Substitutions in an antibody Fv against Fe2+ transport system protein A

The starting design was a 226-residue antibody Fv, modeled against strands and adjoining loops of Fe2+ transport system protein A from Bacillota. All structures and effects on binding were computed, and none was tested by experiment.

Target, possibly one domain of the protein: MKDKYISLNNLPIGKKARVKLLTSEGTTRRRMLDLGLISDTVIEALQKSPSGDPVAYYIRGAVIALRSEEAAKILVEAL

Starting design: VH: QVQLVQSGAEVKKPGASVKVSCKAFGYTFTDYVMHWVRQAPGQGLEWVGWIIPEYGITNYAQKFQGRVTMTRDTSISTAYMELSRLRSDDTAVYYCARQDVVTGSLDIWGQGTMVTVSS VL: DIQMTQSPSSVSASVGDRVTIACRASESIENLLNWYQQRPGKAPQLLIYAASSLQSGVPSRFSGSGSGTDFTLTINSLQPEDFATYYCQQMLELPLTFGGGTKLEIK

Numbering is sequential along each chain. Heavy-chain V33, W50, I52 and Q99 gathered around target V63. W50 also reached target L46 and A56, while Q99 lay against target A62 and hydrogen-bonded to the V63 backbone. Heavy-chain Y55 covered target P54 and A65, and heavy-chain I57 rested among target Q47, K48, S49, P54 and A56.

Light-chain E30 and E93 formed salt bridges with target R60 and K16, respectively. Light-chain L32 leaned on R60, and light-chain L94 on target L46 and Y58. Light-chain M91 sat against target G61, its backbone hydrogen-bonding to G61 and Y58. This design was the first baseline.

1. Against the target, the mutant with heavy-chain V33Y and light-chain L94V was predicted to perform far worse than the baseline. No reliable pose emerged, so its contacts could not be read. Tyrosine may have crowded target V63, or the shorter valine may have fallen short of target L46 and Y58, but the effects could not be separated.

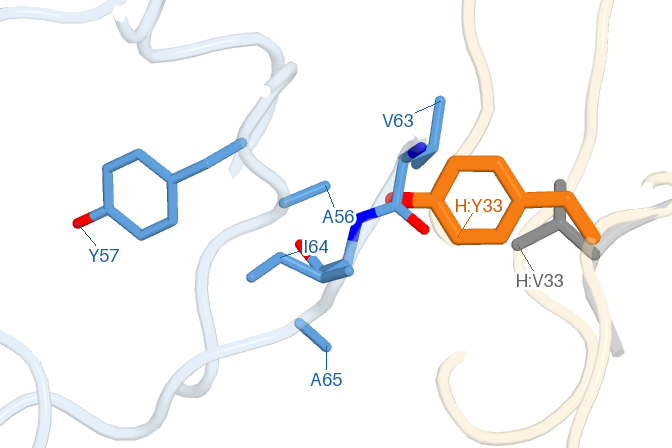
Heavy-chain V33Y is laid onto the earlier pose beside target A56, Y57, V63, I64 and A65, with the old side chain gray, the new one orange and target residues blue. Throughout, dashed lines are the polar contacts of just the one model drawn; the discussion ignores those that don't recur across predictions.

2. With heavy-chain V101P in place, the target was predicted to be engaged better than by the baseline. Valine and proline alike only grazed target A62, so contacts did not explain the gain. Proline restricts the backbone and may have steadied CDR-H3, the loop that also carried Q99. This mutant became the baseline.

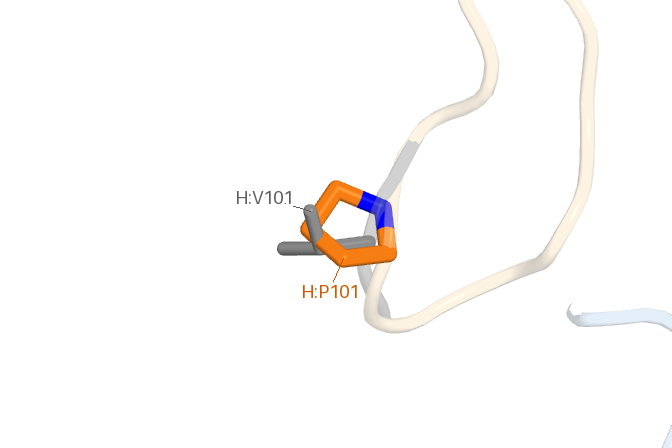
Heavy-chain V101P is shown, with no target residue near enough to draw.

3. Carrying light-chain L32I, the binder was impaired in predicted binding relative to the baseline. This CDR-L1 residue still lay against target R60, but light-chain M91 lost its packing against target G61. Heavy-chain Q99 lost its packing against target A62 and V63, while gaining a hydrogen bond to the G61 backbone. Isoleucine branches closer to the backbone than leucine, which may have shifted how the Fv sat. L32 stayed.

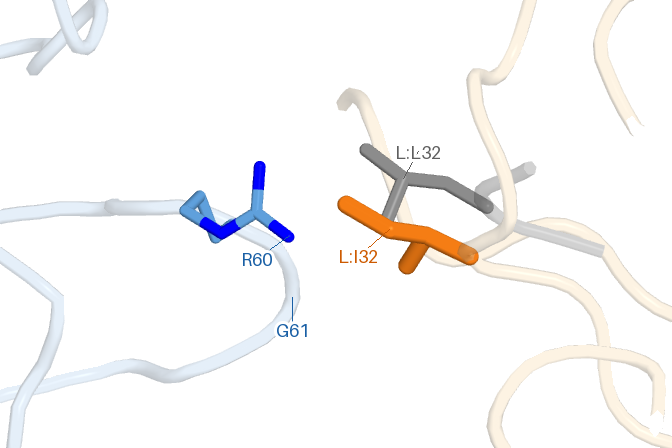
Light-chain L32I is shown with target R60 and G61.

4. The light-chain L32K mutant was expected to bind about as tightly as the baseline. Lysine only brushed target R60, where leucine had packed, and placed a like charge nearby. Close packing there thus seemed dispensable, and the flexible lysine may have kept its charge out of the way. The baseline was unchanged.

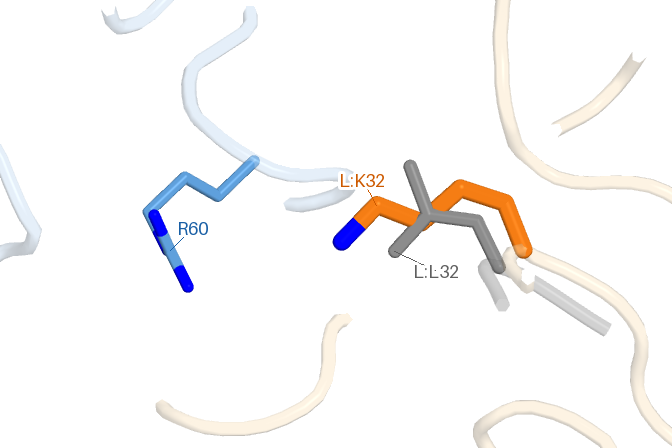
Light-chain L32K is shown with target R60.

5. Against the target, the heavy-chain P101F mutant was computed to perform worse than the baseline. Like proline, the large aromatic ring made only glancing contact with target A62. The result fitted the idea that this position mattered through loop shape more than direct contact. P101 was retained.

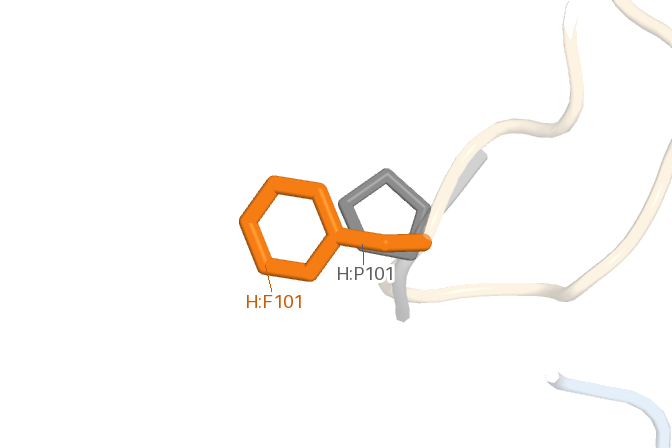
Heavy-chain P101F is shown, with no target residue within drawing range.

6. With heavy-chain G56D in place, modeled engagement of the target was better than for the baseline. Glycine in CDR-H2 had scarcely reached target P50, whereas aspartate supplied a side chain that rested against it. No salt bridge appeared, so the gain plausibly came from added packing or a less flexible loop. D56 joined P101 in the baseline.

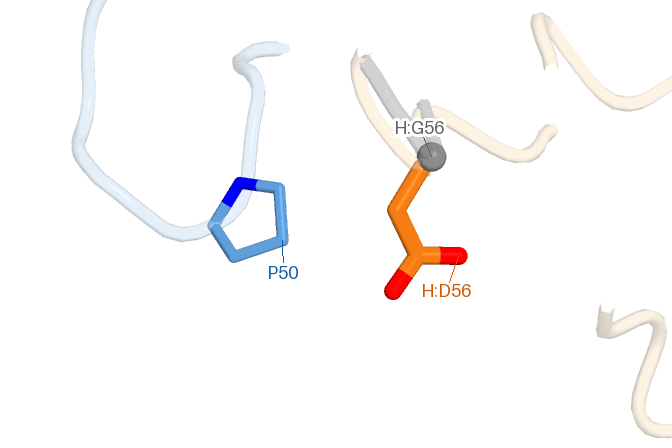
Heavy-chain G56D is shown with target P50.

7. Carrying heavy-chain Q99I and light-chain L94V, the binder was severely impaired in predicted binding relative to the baseline. It could not be placed on the target with confidence. Isoleucine lacks the amide with which glutamine could hydrogen-bond to the target V63 backbone, and valine offers less reach toward target L46 and Y58. L94V had also featured in mutant 1, but was isolated in neither case. Both substitutions were dropped.

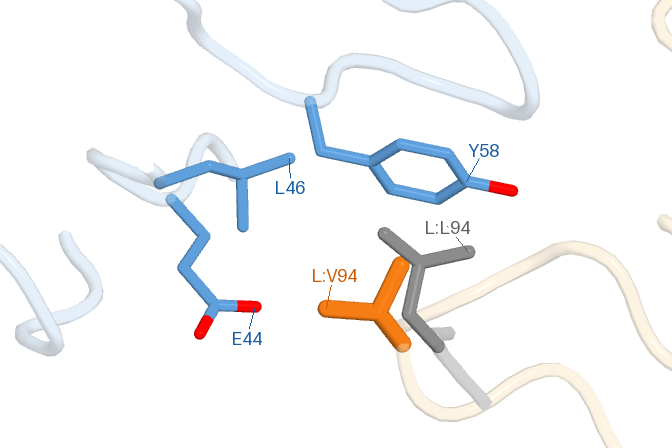
Light-chain L94V is shown with target E44, L46 and Y58.

8. The light-chain N31P mutant was expected to bind about as tightly as the baseline. Asparagine had made only marginal contact with target R60, and proline made no steady contact with the target. The asparagine apparently contributed little, and the baseline stood.

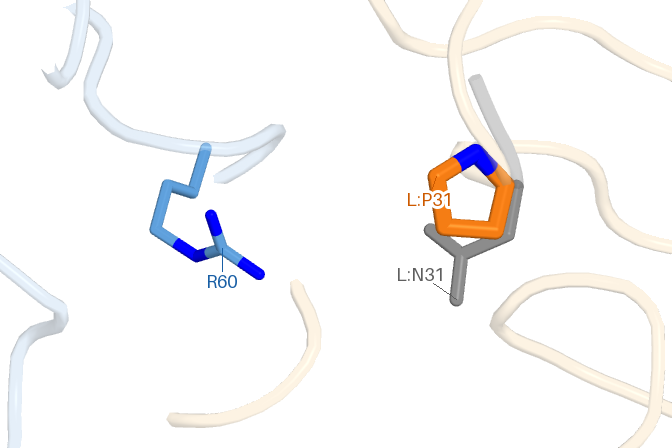
Light-chain N31P is shown with target R60.

9. Against the target, the mutant with heavy-chain I57L and light-chain L32N was predicted to perform far worse than the baseline. Leucine kept target Q47, S49 and A56 but lost K48 and P54, and asparagine hardly reached target R60. Heavy-chain D56 also lost its packing against target P50, and light-chain E30 its salt bridge to R60. Contacts had loosened on both chains, and neither substitution could be blamed alone. Neither was kept.

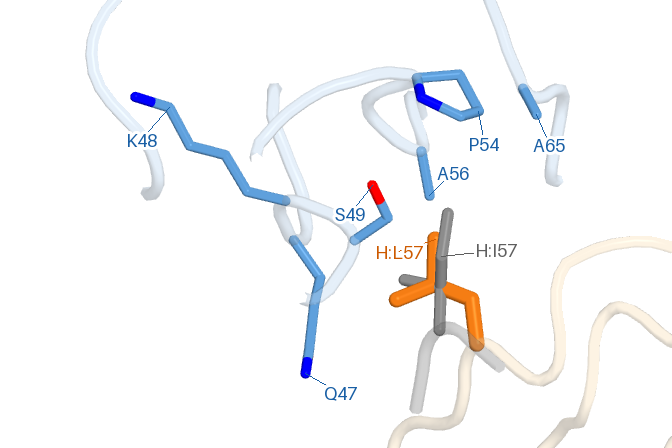
Heavy-chain I57L is shown with target Q47, K48, S49, P54, A56 and A65.

10. With light-chain E30Q in place, the target was predicted to be engaged about as well as by the baseline. The neutral amide gave up the salt bridge to target R60 and found no lasting contact, and heavy-chain D56 no longer packed against target P50. The salt bridge seemed worth little here, perhaps because pairing charges also costs them their hydration. E30 remained.

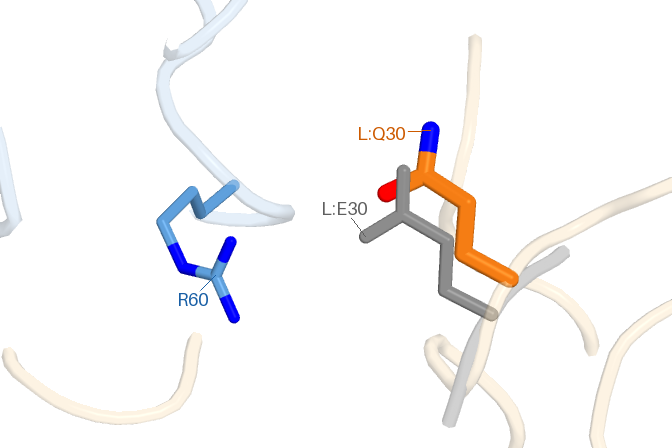
Light-chain E30Q is shown with target R60.

11. Carrying light-chain N31D and M91L, the binder was improved in predicted binding relative to the baseline. Aspartate turned a faint contact with target R60 into a salt bridge. In CDR-L3, leucine preserved methionine's packing against target G61 and the hydrogen bond from its backbone to target Y58. The new charge pair was the visible difference, but the less flexible leucine may also have helped. Both substitutions entered the baseline.

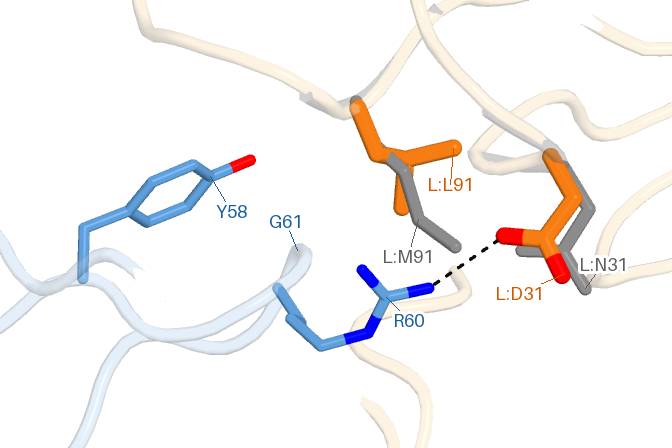
Light-chain M91L and N31D are shown with target Y58, R60 and G61.

12. The mutant with heavy-chain D56G and I57L was expected to bind more weakly than the baseline. D56 had only skimmed target P50 in this baseline, and glycine made no steady contact. Leucine held target Q47 and A56 but lost K48, S49 and P54. As in mutant 9, isoleucine's shape appeared to fit this surface better, although undoing the earlier gain at position 56 could also have explained the decline. D56 and I57 stayed.

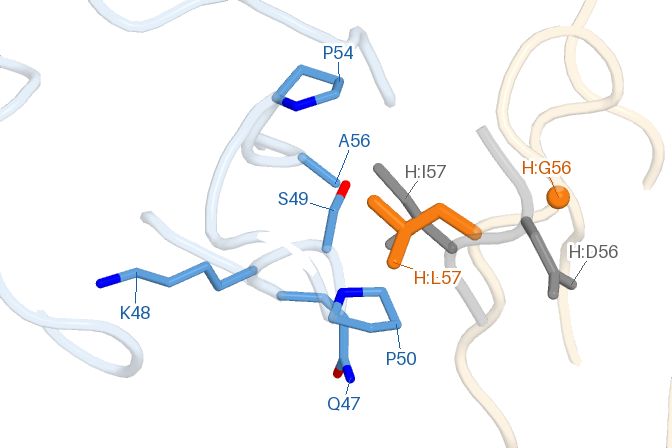
Heavy-chain I57L and D56G are shown with target Q47, K48, S49, P50, P54 and A56.

13. Against the target, the heavy-chain W50L mutant was computed to perform far worse than the baseline. Tryptophan in CDR-H2 had spanned target L46, A56 and V63, whereas leucine merely grazed V63. Heavy-chain Q99 lost its packing against target A62 and its hydrogen bond to the V63 backbone. A new backbone hydrogen bond between light-chain L91 and target G61 did not compensate. The broad indole probably both covered the hydrophobic patch and helped position Q99, and it was retained.

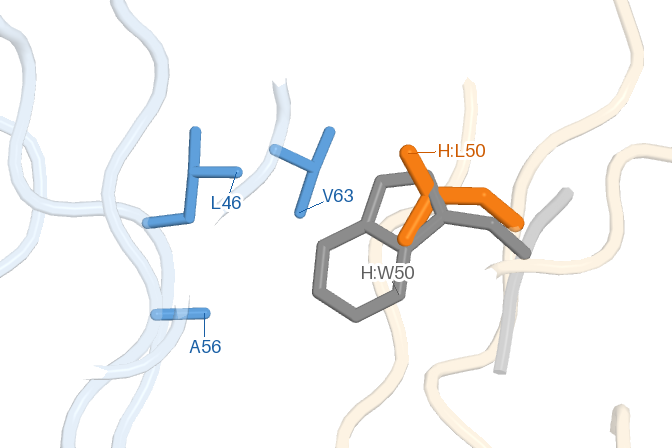
Heavy-chain W50L is shown with target L46, A56 and V63.

14. With light-chain E93S in place, modeled engagement of the target was about equal to that of the baseline. The salt bridge to target K16 disappeared, leaving serine in slight contact with target Y58. This charge pair in CDR-L3 appeared dispensable, but its removal brought no clear gain and E93 stayed.

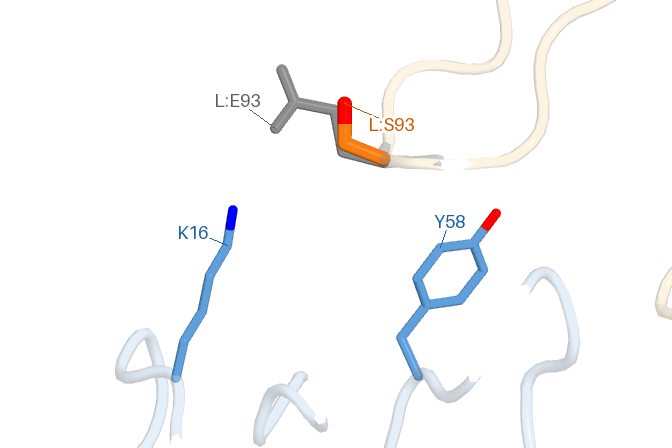
Light-chain E93S is shown with target K16 and Y58.

15. Carrying heavy-chain W50M, the binder was greatly impaired in predicted binding relative to the baseline. Methionine lay against target V63 but missed L46 and A56. Heavy-chain Q99 lost its packing against target A62 and V63, and its hydrogen bond moved from the backbone of V63 to that of target G61. Together with W50L, this suggested that a hydrophobic side chain was not enough without tryptophan's breadth. W50 stayed.

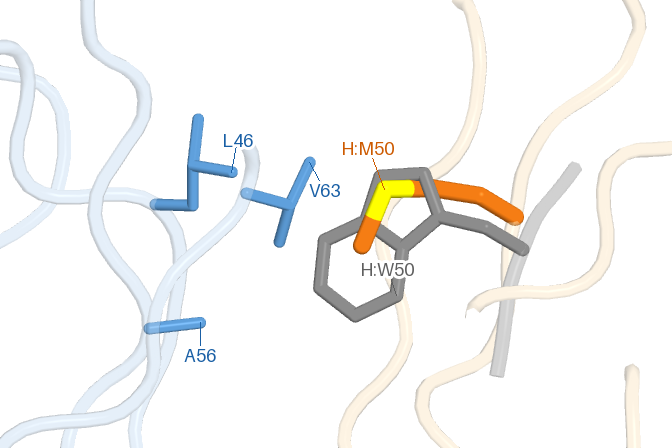
Heavy-chain W50M is shown with target L46, A56 and V63.

16. The light-chain L32W mutant was expected to bind more weakly than the baseline. Tryptophan kept the packing against target R60 and extended it to G61, but light-chain E30 and D31 lost their salt bridges to R60. The bulky ring may have displaced the arginine from its acidic partners. L32 was kept.

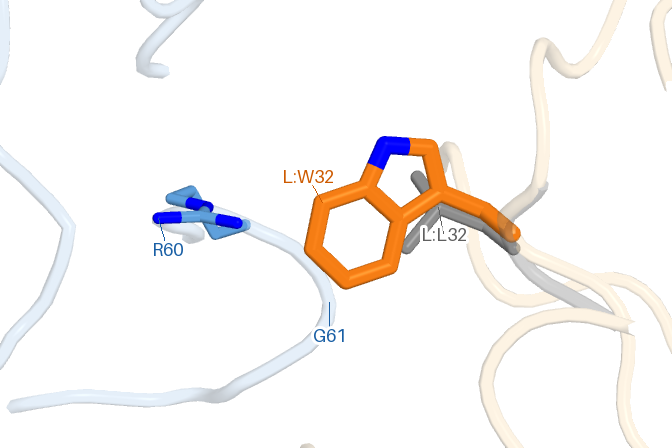
Light-chain L32W is shown with target R60 and G61.

The best design overall was mutant 11, carrying heavy-chain G56D and V101P with light-chain N31D and M91L. It was predicted to bind far better than the starting design, and its interface was modeled with confidence.

Final design: VH: QVQLVQSGAEVKKPGASVKVSCKAFGYTFTDYVMHWVRQAPGQGLEWVGWIIPEYDITNYAQKFQGRVTMTRDTSISTAYMELSRLRSDDTAVYYCARQDPVTGSLDIWGQGTMVTVSS VL: DIQMTQSPSSVSASVGDRVTIACRASESIEDLLNWYQQRPGKAPQLLIYAASSLQSGVPSRFSGSGSGTDFTLTINSLQPEDFATYYCQQLLELPLTFGGGTKLEIK

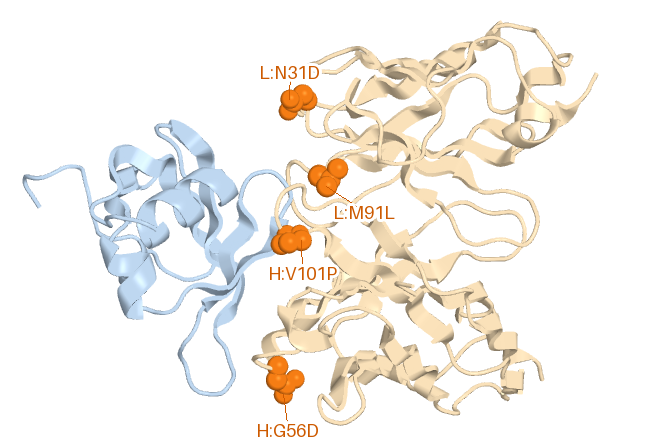
The final complex is shown with the target pale blue, the binder pale orange and side chains that differ from the start as orange spheres.

The predictions favored broad hydrophobic cover of target L46, A56 and V63, most clearly by tryptophan at heavy-chain position 50, where leucine and methionine were both very costly. They also supported keeping the compact V33, the β-branched I57 and the hydrogen-bonding Q99 in the heavy chain, and the hydrophobic L94 in the light chain, although these were changed only in paired substitutions. At the edge of the interface, they favored heavy-chain D56 beside target P50, and heavy-chain P101 over valine or phenylalanine, probably for loop shape.

Around target R60 and G61, the predictions favored an acidic light-chain D31 together with an aliphatic L91. Light-chain position 32 accepted leucine or lysine, with isoleucine and tryptophan best avoided. The salt bridges of light-chain E30 and E93 could each be given up at little predicted cost in the baselines tested, whereas every mutant seen to loosen the packing around target A62 and V63 was predicted to bind more weakly.